# A Nanobody Against Ribosomal Protein uL23

The target was large ribosomal subunit protein uL23 from Vesicomyosocius okutanii subsp. Calyptogena okutanii: MNQEKVLKTLLMPIVSEKMTMLSANNQYAFKVRMDSSKREIKAAVEILLGVNVENVTTLIVKGKKKIFKGRTGSRPNWKKAMVKVSAGQIIDVNRT

The starting binder was a nanobody (VHH): EVQLVESGGGLVQAGGSLRLSCVASGITDGLKSMAWYRQPPGNERDWVATIVGGGTYYADSVKGRFTVSRDNAKNTLYLQMNSLEPEDTATYYCWDYRRLIWGQGTLVTVSS

Modelled complex:
Amino acid sequence: MNQEKVLKTLLMPIVSEKMTMLSANNQYAFKVRMDSSKREIKAAVEILLGVNVENVTTLIVKGKKKIFKGRTGSRPNWKKAMVKVSAGQIIDVNRT
Amino acid sequence: EVQLVESGGGLVQAGGSLRLSCVASGITDGLKSMAWYRQPPGNERDWVATIVGGGTYYADSVKGRFTVSRDNAKNTLYLQMNSLEPEDTATYYCWDYRRLIWGQGTLVTVSS
Repeated sequence: MNQEKVLKTLLMPIVSEKMTMLSANNQYAFKVRMDSSKREIKAAVEILLGVNVENVTTLIVKGKKKIFKGRTGSRPNWKKAMVKVSAGQIIDVNRT
Repeated sequence: EVQLVESGGGLVQAGGSLRLSCVASGITDGLKSMAWYRQPPGNERDWVATIVGGGTYYADSVKGRFTVSRDNAKNTLYLQMNSLEPEDTATYYCWDYRRLIWGQGTLVTVSS
């Protein structure tokens, strides 16, 4: 397992109102490299976030088709990972 | 409360250098897993560099030109940007993986 590739796997956290509901259930979502595996994603999250990962689910999000003056184009596809961390582990949400 | 505040952005000529700072307030256990992202005008936010443990990692577009570092005595993350190009123009954001928080960003404009 190439550790440099593993640590580059997490491209961007996905932050939305739905993420607040998922975080209450120990779940977090990330945009990841298209060539990443569930094992690589698990390793990256455990190293970067300092947590134990119970489950990783991935899916490919299709780019939306767009049409302008009879021409068709689309945004690139991207990979989304949903990660469940162990119960009782808290990824610290900003507290006073 | 943990806050990240970026600074050091500005206008610079192509080929020039800037050093960005990201000061973390309200932390007690030091900076651990940190990253820089950037958002060019009209585009999505892109990963730039990550520092974790003793390792540093870079996007291919900045490798060899940018250096990420940290100073835990000052709770500060740095990004040294050399050989700047107009395509480096963006708002640069600090990200904390452990706390899942962003800074507010600092604008870098590179003129030709």

Residues are numbered sequentially along each chain, not by an antibody scheme. Every structure and every effect on binding described here came from computation rather than experiment.

The site on the target combined helical residues (Glu4, Leu7, Lys8, Leu48 and Leu49) with strand residues (Leu11 to Pro13, Tyr28 and Lys31). The binder's CDR2 lay against target Glu4, Leu7 and Lys8, its CDR1 and CDR3 met at Leu48, and CDR3 also reached Tyr28. Its framework covered target Leu11 to Pro13 and supplied salt bridges. Each design was made from the current lead, initially the starting nanobody, and compared with it.

## 1. Arg98Ala + Leu100Tyr

In the binder's CDR3, Arg98 hydrogen-bonded to the backbone of target Leu48 and packed against Leu49 and Gly50, while Leu100 rested on target Tyr28 and Ile91. Predicted binding was about the same after both were replaced, and the lead stood.

Ala98 made no lasting contact. Tyr100, however, spread over target Pro13, Ile14, Val15, Tyr28 and Phe30 and hydrogen-bonded to the backbone of Ile14 and Ala29. A gain at one position may have offset a loss at the other.

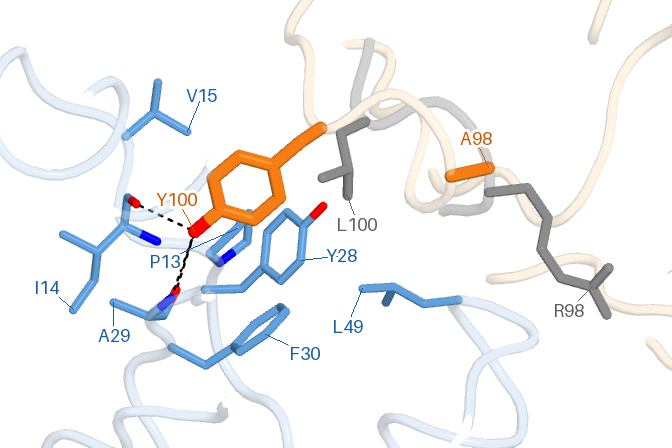
Arg98Ala + Leu100Tyr near target Pro13, Val15, Tyr28, Phe30 and Leu49, with old side chains in gray, new ones in orange and target residues in blue. Here and below, any dashes link polar atoms that lie close in one sampled model; only those that persist from model to model count as bonds in the text.

## 2. Tyr97His

The binder's Tyr97, also in CDR3, lay against target Leu48 and Leu49. The predicted effect of histidine was neutral, so the mutation was not kept.

His97 touched the same leucines, although the pose shifted and binder Tyr37 moved its hydrogen bond from the backbone of target Leu11 to that of Leu10. A smaller aromatic ring could apparently still cover this patch.

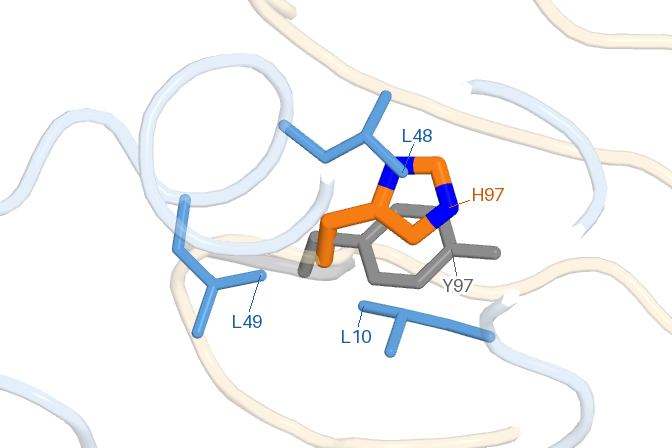
Tyr97His with target Leu10, Leu48 and Leu49.

## 3. Ser33Trp + Leu100Ile

Ser33 in the binder's CDR1 touched target Leu48 and hydrogen-bonded to its backbone, and binder Leu100 contacted target Tyr28 and Ile91. This design was a much poorer predicted binder and was discarded.

No reliable pose emerged. Tryptophan may have been too bulky for the serine's place, but its effect could not be separated from that of Ile100.

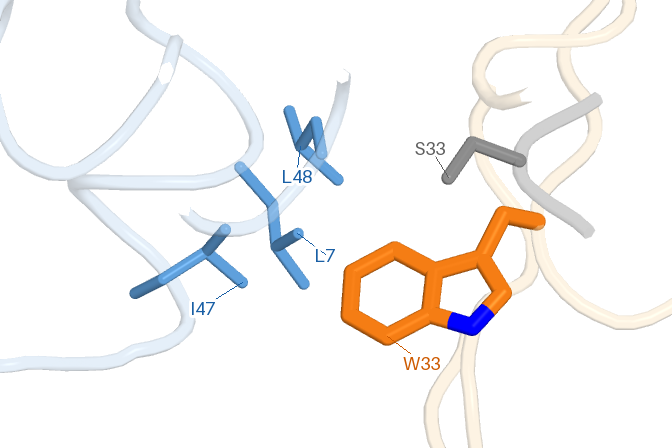
Ser33Trp with target Leu7, Ile47 and Leu48.

## 4. Arg98Ile + Arg99Asn

These CDR3 arginines had unequal roles: Arg98 engaged target Leu48 to Gly50, whereas Arg99 only grazed target Asp92. Predicted binding was weaker without them, and the lead was unchanged.

The binder could not be placed with confidence. Losing the hydrogen bond from position 98, or the positive charge near the target's aspartate, could have contributed.

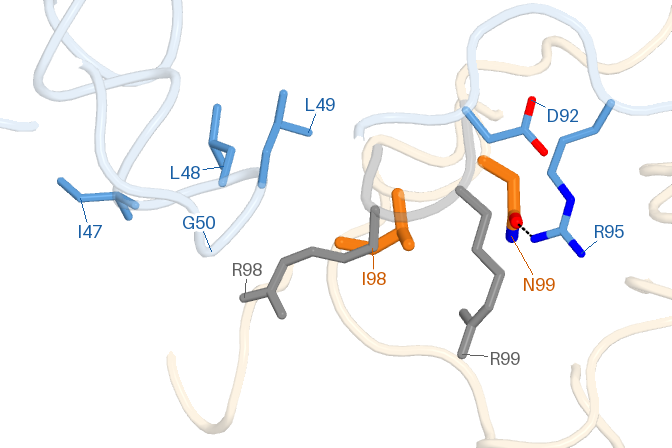
Arg98Ile + Arg99Asn near target Leu48, Leu49, Gly50 and Asp92.

## 5. Ile101Tyr

Ile101, at the end of the binder's CDR3, made only glancing contact with target Asn94. Tyrosine had a negative predicted effect and was not carried forward.

The resulting pose was uncertain, and so slight an original contact did not explain the loss.

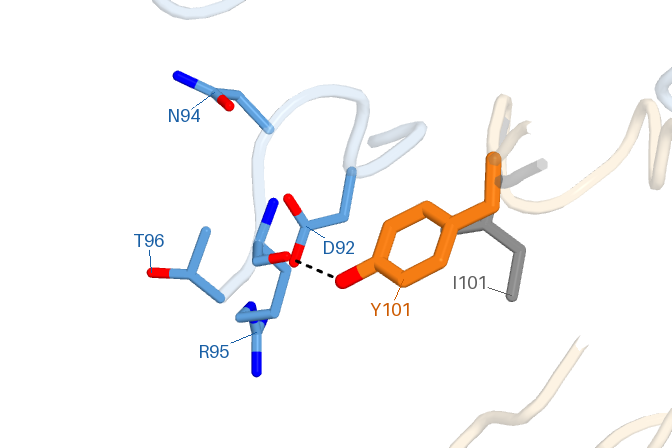
Ile101Tyr near target Asp92, Asn94, Arg95 and Thr96.

## 6. Ser33Leu + Tyr97Phe

Binder Ser33 and Tyr97 both touched target Leu48, with the serine bonding to its backbone and the tyrosine extending to Leu49. With both hydroxyl groups removed, predicted binding was far weaker, and the design was dropped.

There was no dependable pose to inspect. Phenylalanine preserved the ring at 97, which made Leu33 the likelier cause, though this pair alone could not establish that.

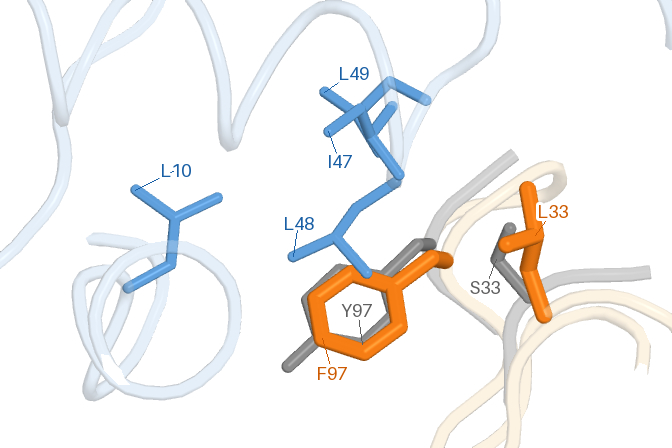
Ser33Leu + Tyr97Phe with target Leu10, Ile47, Leu48 and Leu49.

## 7. Tyr58Arg

Tyr58 in the binder's CDR2 used its backbone to hydrogen-bond with target Lys8. The arginine variant was a poorer predicted binder, leaving the lead in place.

Its pose could not be trusted. Arginine has the same backbone groups, so the cause may have been indirect, such as added positive charge near the target's lysine or loss of a ring that supported the binder's own structure.

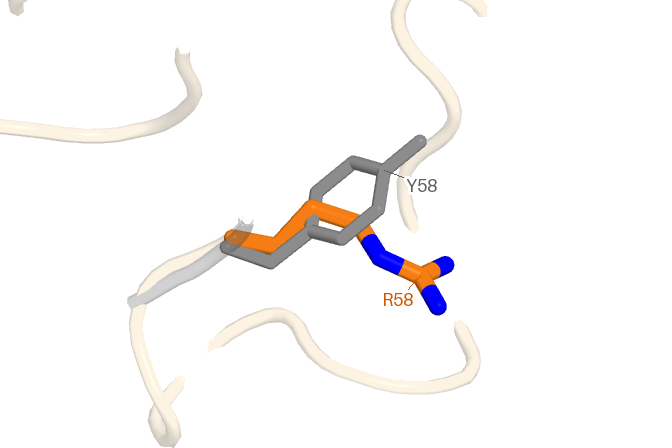
Tyr58Arg laid onto the lead's pose, with no target residue close enough to be drawn.

## 8. Tyr97Asp

This mutation put a short, acidic side chain where the binder's Tyr97 had covered target Leu48 and Leu49. The predicted effect was strongly negative, and tyrosine stayed.

No convincing complex formed in the model. Unlike histidine, aspartate offered no flat face to the leucines, and burying its charge against them would probably have been costly.

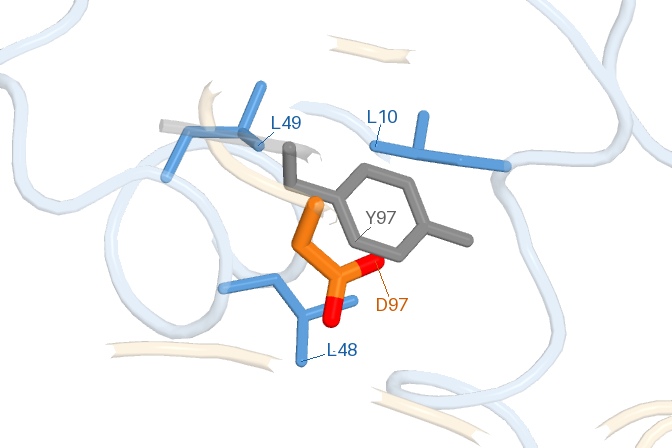
Tyr97Asp with target Leu10, Leu48 and Leu49.

## 9. Tyr97Leu + Leu100Gly

Two hydrophobic contacts of CDR3 were altered together, that of Tyr97 with target Leu48 and Leu49 and that of Leu100 with target Tyr28 and Ile91. Predicted binding became much weaker, so neither mutation was kept.

The binder's placement was unresolved. Glycine removed a side chain and may have loosened the loop, while leucine removed a ring, and either could have mattered.

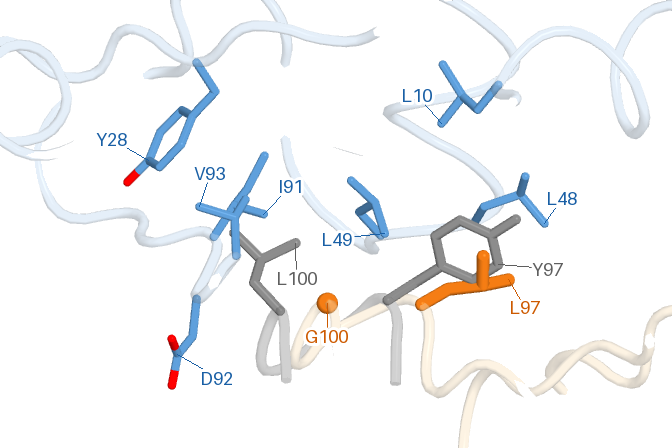
Tyr97Leu + Leu100Gly with target Tyr28, Leu48, Leu49, Ile91 and Val93.

## 10. Tyr57Ile

The binder's Tyr57, in CDR2, leaned on Glu4 and Leu7 of the target's N-terminal helix. Isoleucine gave a better predicted binder, which became the current lead.

Ile57 kept both partners. Elsewhere, binder Trp102 gained contact with target Met12, and binder Glu44 lost its salt bridge to target Arg75. A compact aliphatic side chain may have fitted the helix more comfortably, but the contacts offered no clear explanation.

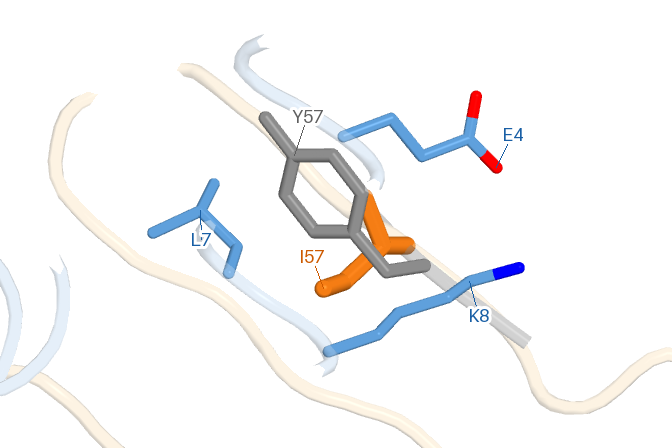
Tyr57Ile with target Glu4, Leu7 and Lys8.

## 11. Ser33Leu

Here the binder's Ser33, hydrogen-bonded to the backbone of target Leu48, was changed on its own. Predicted binding was far weaker, and the Tyr57Ile lead was retained.

Again no credible pose was found. This mutation was therefore damaging enough to account for design 6 without Phe97. Together with design 3, it suggested that the position needed a small polar residue, even beside a target leucine.

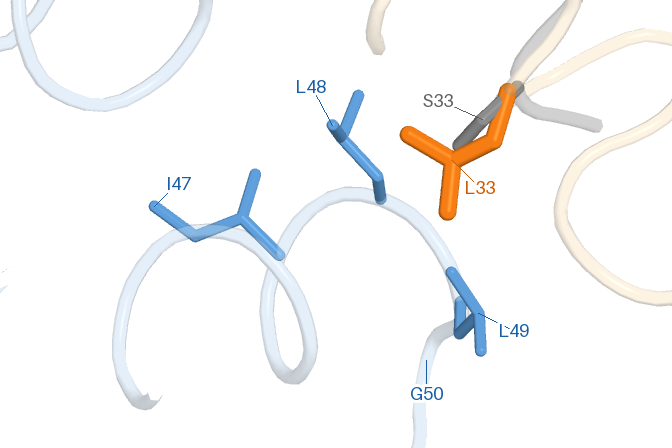
Ser33Leu laid onto the lead's pose, with target Ile47, Leu48, Leu49 and Gly50.

## 12. Tyr58Phe + Arg98His

Binder Tyr58 met target Lys8 through its backbone, and binder Arg98 bonded to the backbone of target Leu48 while touching Leu49 and Gly50. The pair left predicted binding essentially unchanged and was not adopted.

Phe58 preserved the bond to Lys8. His98 hydrogen-bonded to the backbone of both target Leu48 and Leu49 and still packed against Leu49, so histidine appeared able to take over much of the arginine's role.

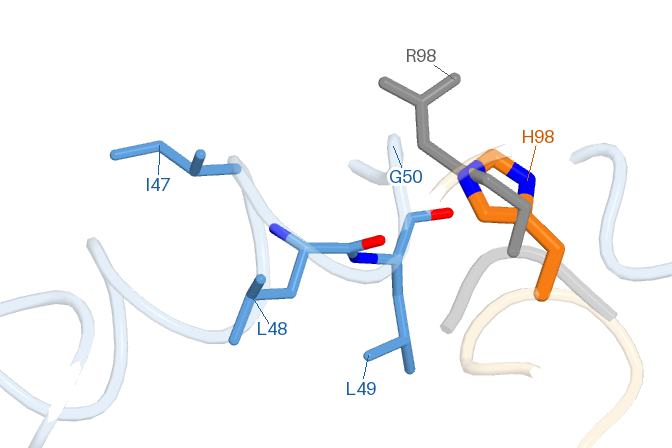
Arg98His with target Ile47, Leu48, Leu49 and Gly50.

## 13. Leu100Trp

In the current lead, the binder's Leu100 touched target Tyr28, Leu49 and Val93. The predicted effect of tryptophan was positive, and this design became the lead, carrying Ile57 with it.

Trp100 kept target Tyr28 and Val93 and extended to Pro13, Val15 and Phe30. Binder Tyr37 also gained contact with target Pro13, and binder Trp95 with target Val15. The broad indole probably filled a hydrophobic surface that leucine had only partly covered, much the same one that Tyr100 had reached in design 1.

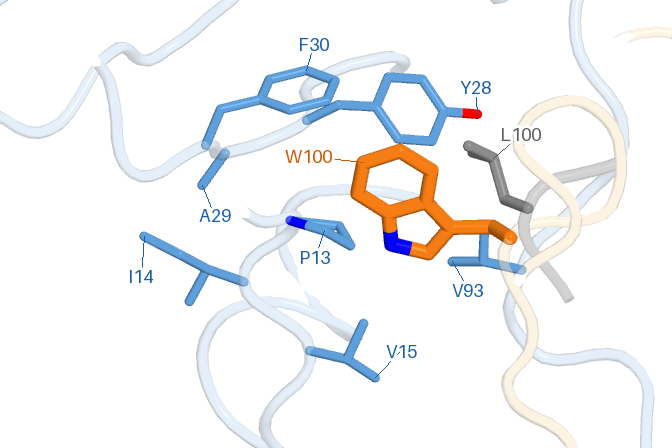
Leu100Trp with target Pro13, Val15, Tyr28, Phe30 and Val93.

## 14. Tyr58Phe

This mutation alone removed the hydroxyl from binder Tyr58, whose backbone bonded to target Lys8. Predicted binding was neither stronger nor weaker to any clear degree, and tyrosine remained.

The backbone hydrogen bond survived. Since phenylalanine was tolerated and arginine was not, the ring or its neutrality seemed to matter more than the hydroxyl.

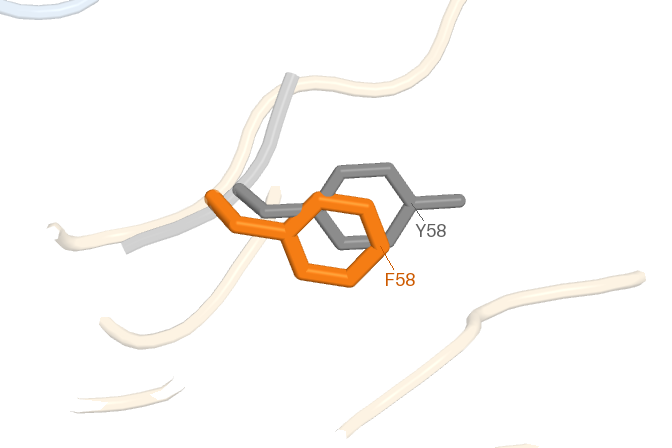
Tyr58Phe, with no target residue near enough to be drawn.

## 15. Gly54Leu + Arg98Lys

Gly54 in the binder's CDR2 had no persistent target contact. Binder Arg98 by now bonded to the backbone of both target Leu48 and Leu49. The double mutant was a poorer predicted binder and was set aside.

Leu54 found no partner, and Lys98 left the leucines, forming instead a backbone-to-backbone hydrogen bond with target Asp92. Positive charge alone thus did not preserve the arginine's contacts, although replacing a flexible glycine may also have contributed to the loss.

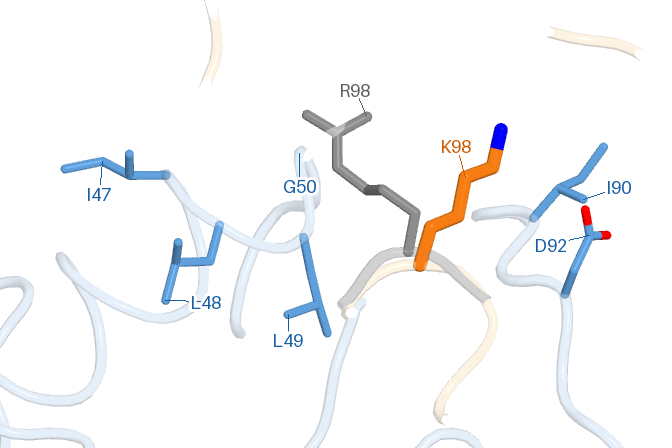
Arg98Lys with target Leu48, Leu49, Gly50 and Asp92.

## 16. Thr50Pro

Thr50, at the start of the binder's CDR2, only brushed target Leu48. Proline had a large negative predicted effect, and the lead stood.

Pro50 packed against target Leu7, and binder Val52 reached target Gln3. However, binder Ser33 lost its hold on target Leu48, and binder Tyr37 lost its bond to the backbone of target Leu11. Proline, being rigid and lacking a backbone NH, may have distorted the strand and displaced these contacts.

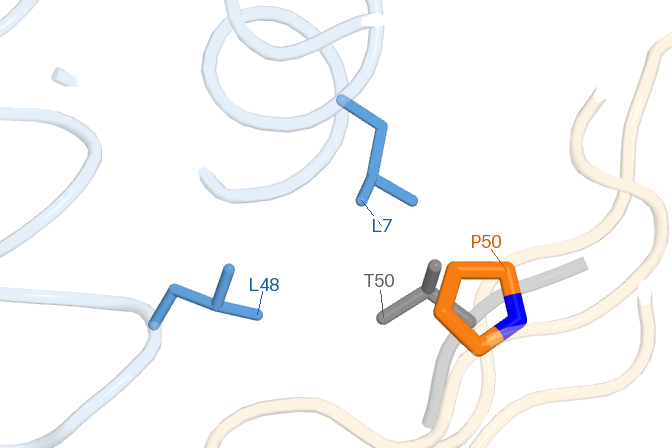
Thr50Pro with target Leu7 and Leu48.

## 17. Arg99Ile

The binder's Arg99 sat at the edge of the interface, just skimming target Ile91 and Val93. Predicted binding was weaker with isoleucine, which was not kept.

Ile99 was equally peripheral, but its neighbor Arg98 lost its hydrogen bonds and packing at target Leu48 and Leu49. The branched, hydrophobic residue may have changed the shape of the loop.

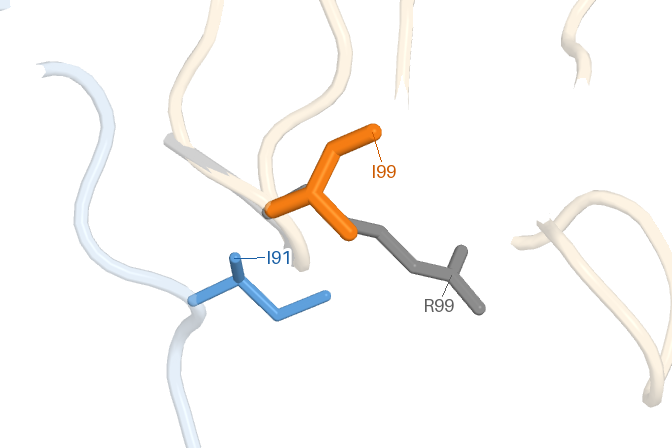
Arg99Ile beside target Ile91.

## 18. Arg99Lys

The same lightly engaged binder arginine, near target Ile91 and Val93, was next changed to lysine. The result was a comparable predicted binder, so arginine stayed.

Lys99 made only faint contact with target Ile91, Asp92 and Val93. Set against isoleucine, and against the asparagine in design 4, this suggested that a long, basic side chain suited the position.

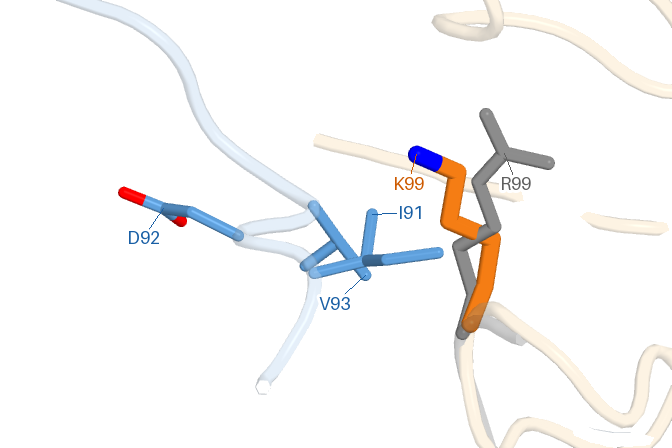
Arg99Lys with target Ile91, Asp92 and Val93.

## 19. Thr50Lys + Gly55Leu

Neither CDR2 residue had much contact: Thr50 lightly touched target Leu48, and Gly55 had no regular partner. Predicted binding was stronger, and the design took the lead.

Lys50 hydrogen-bonded to the backbone of target Leu7 and Leu10, and Leu55 packed against target Gln3 and Leu7. Binder Trp47 gained contact with target Leu11 and binder Val52 with target Ile47, while binder Tyr58 lost its bond to target Lys8. Lysine's reach probably gave it access to backbone carbonyls as leucine covered more of the helix, but neither mutation was tested alone.

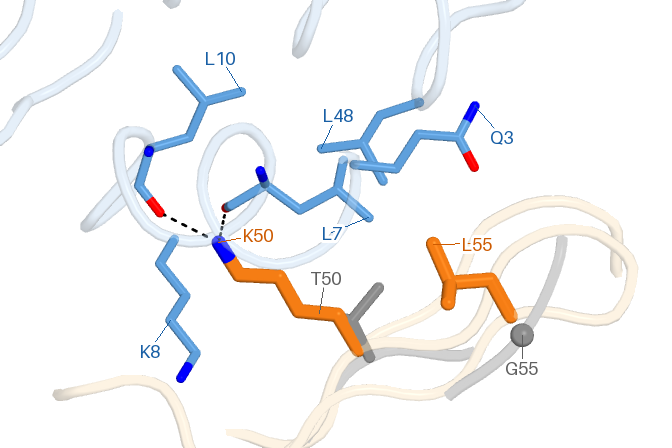
Thr50Lys + Gly55Leu with target Gln3, Leu7, Lys8, Leu10 and Leu48.

## The final design and the target's preferences

Design 19 was the best overall. It carried Thr50Lys + Gly55Leu + Tyr57Ile + Leu100Trp, had a confidently modelled interface, and was a far better predicted binder than the starting nanobody.

Its sequence was: EVQLVESGGGLVQAGGSLRLSCVASGITDGLKSMAWYRQPPGNERDWVAKIVGGLTIYADSVKGRFTVSRDNAKNTLYLQMNSLEPEDTATYYCWDYRRWIWGQGTLVTVSS

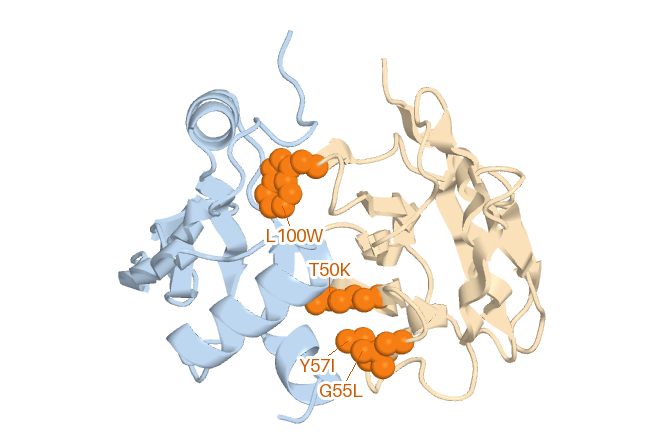
The whole final complex, with the target in pale blue, the binder in pale orange and side chains that differ from the start as orange spheres.

The predictions favored a large aromatic residue at binder position 100, with tryptophan covering target Pro13, Val15, Tyr28 and Phe30. Along the target's N-terminal helix, they favored isoleucine at binder position 57 and the combination of Lys50 and Leu55. The binder's Tyr37, Arg45, Trp47, Trp95 and Trp102 covered target Leu11 to Val15, and its Glu44 and Lys63 paired with target Lys31 and Glu4, though none of these binder positions was varied.

Around target Leu48 and Leu49, the predictions favored the binder's small, polar Ser33, a ring at 97, and arginine or histidine at 98 to hydrogen-bond with the backbone. Away from close contact, they favored a basic residue at binder position 99 and an aromatic one at 58. The binder changes to avoid, by these predictions, were hydrophobic bulk at 33, aspartate at 97, proline at 50, arginine at 58, isoleucine at 99 and tyrosine at 101.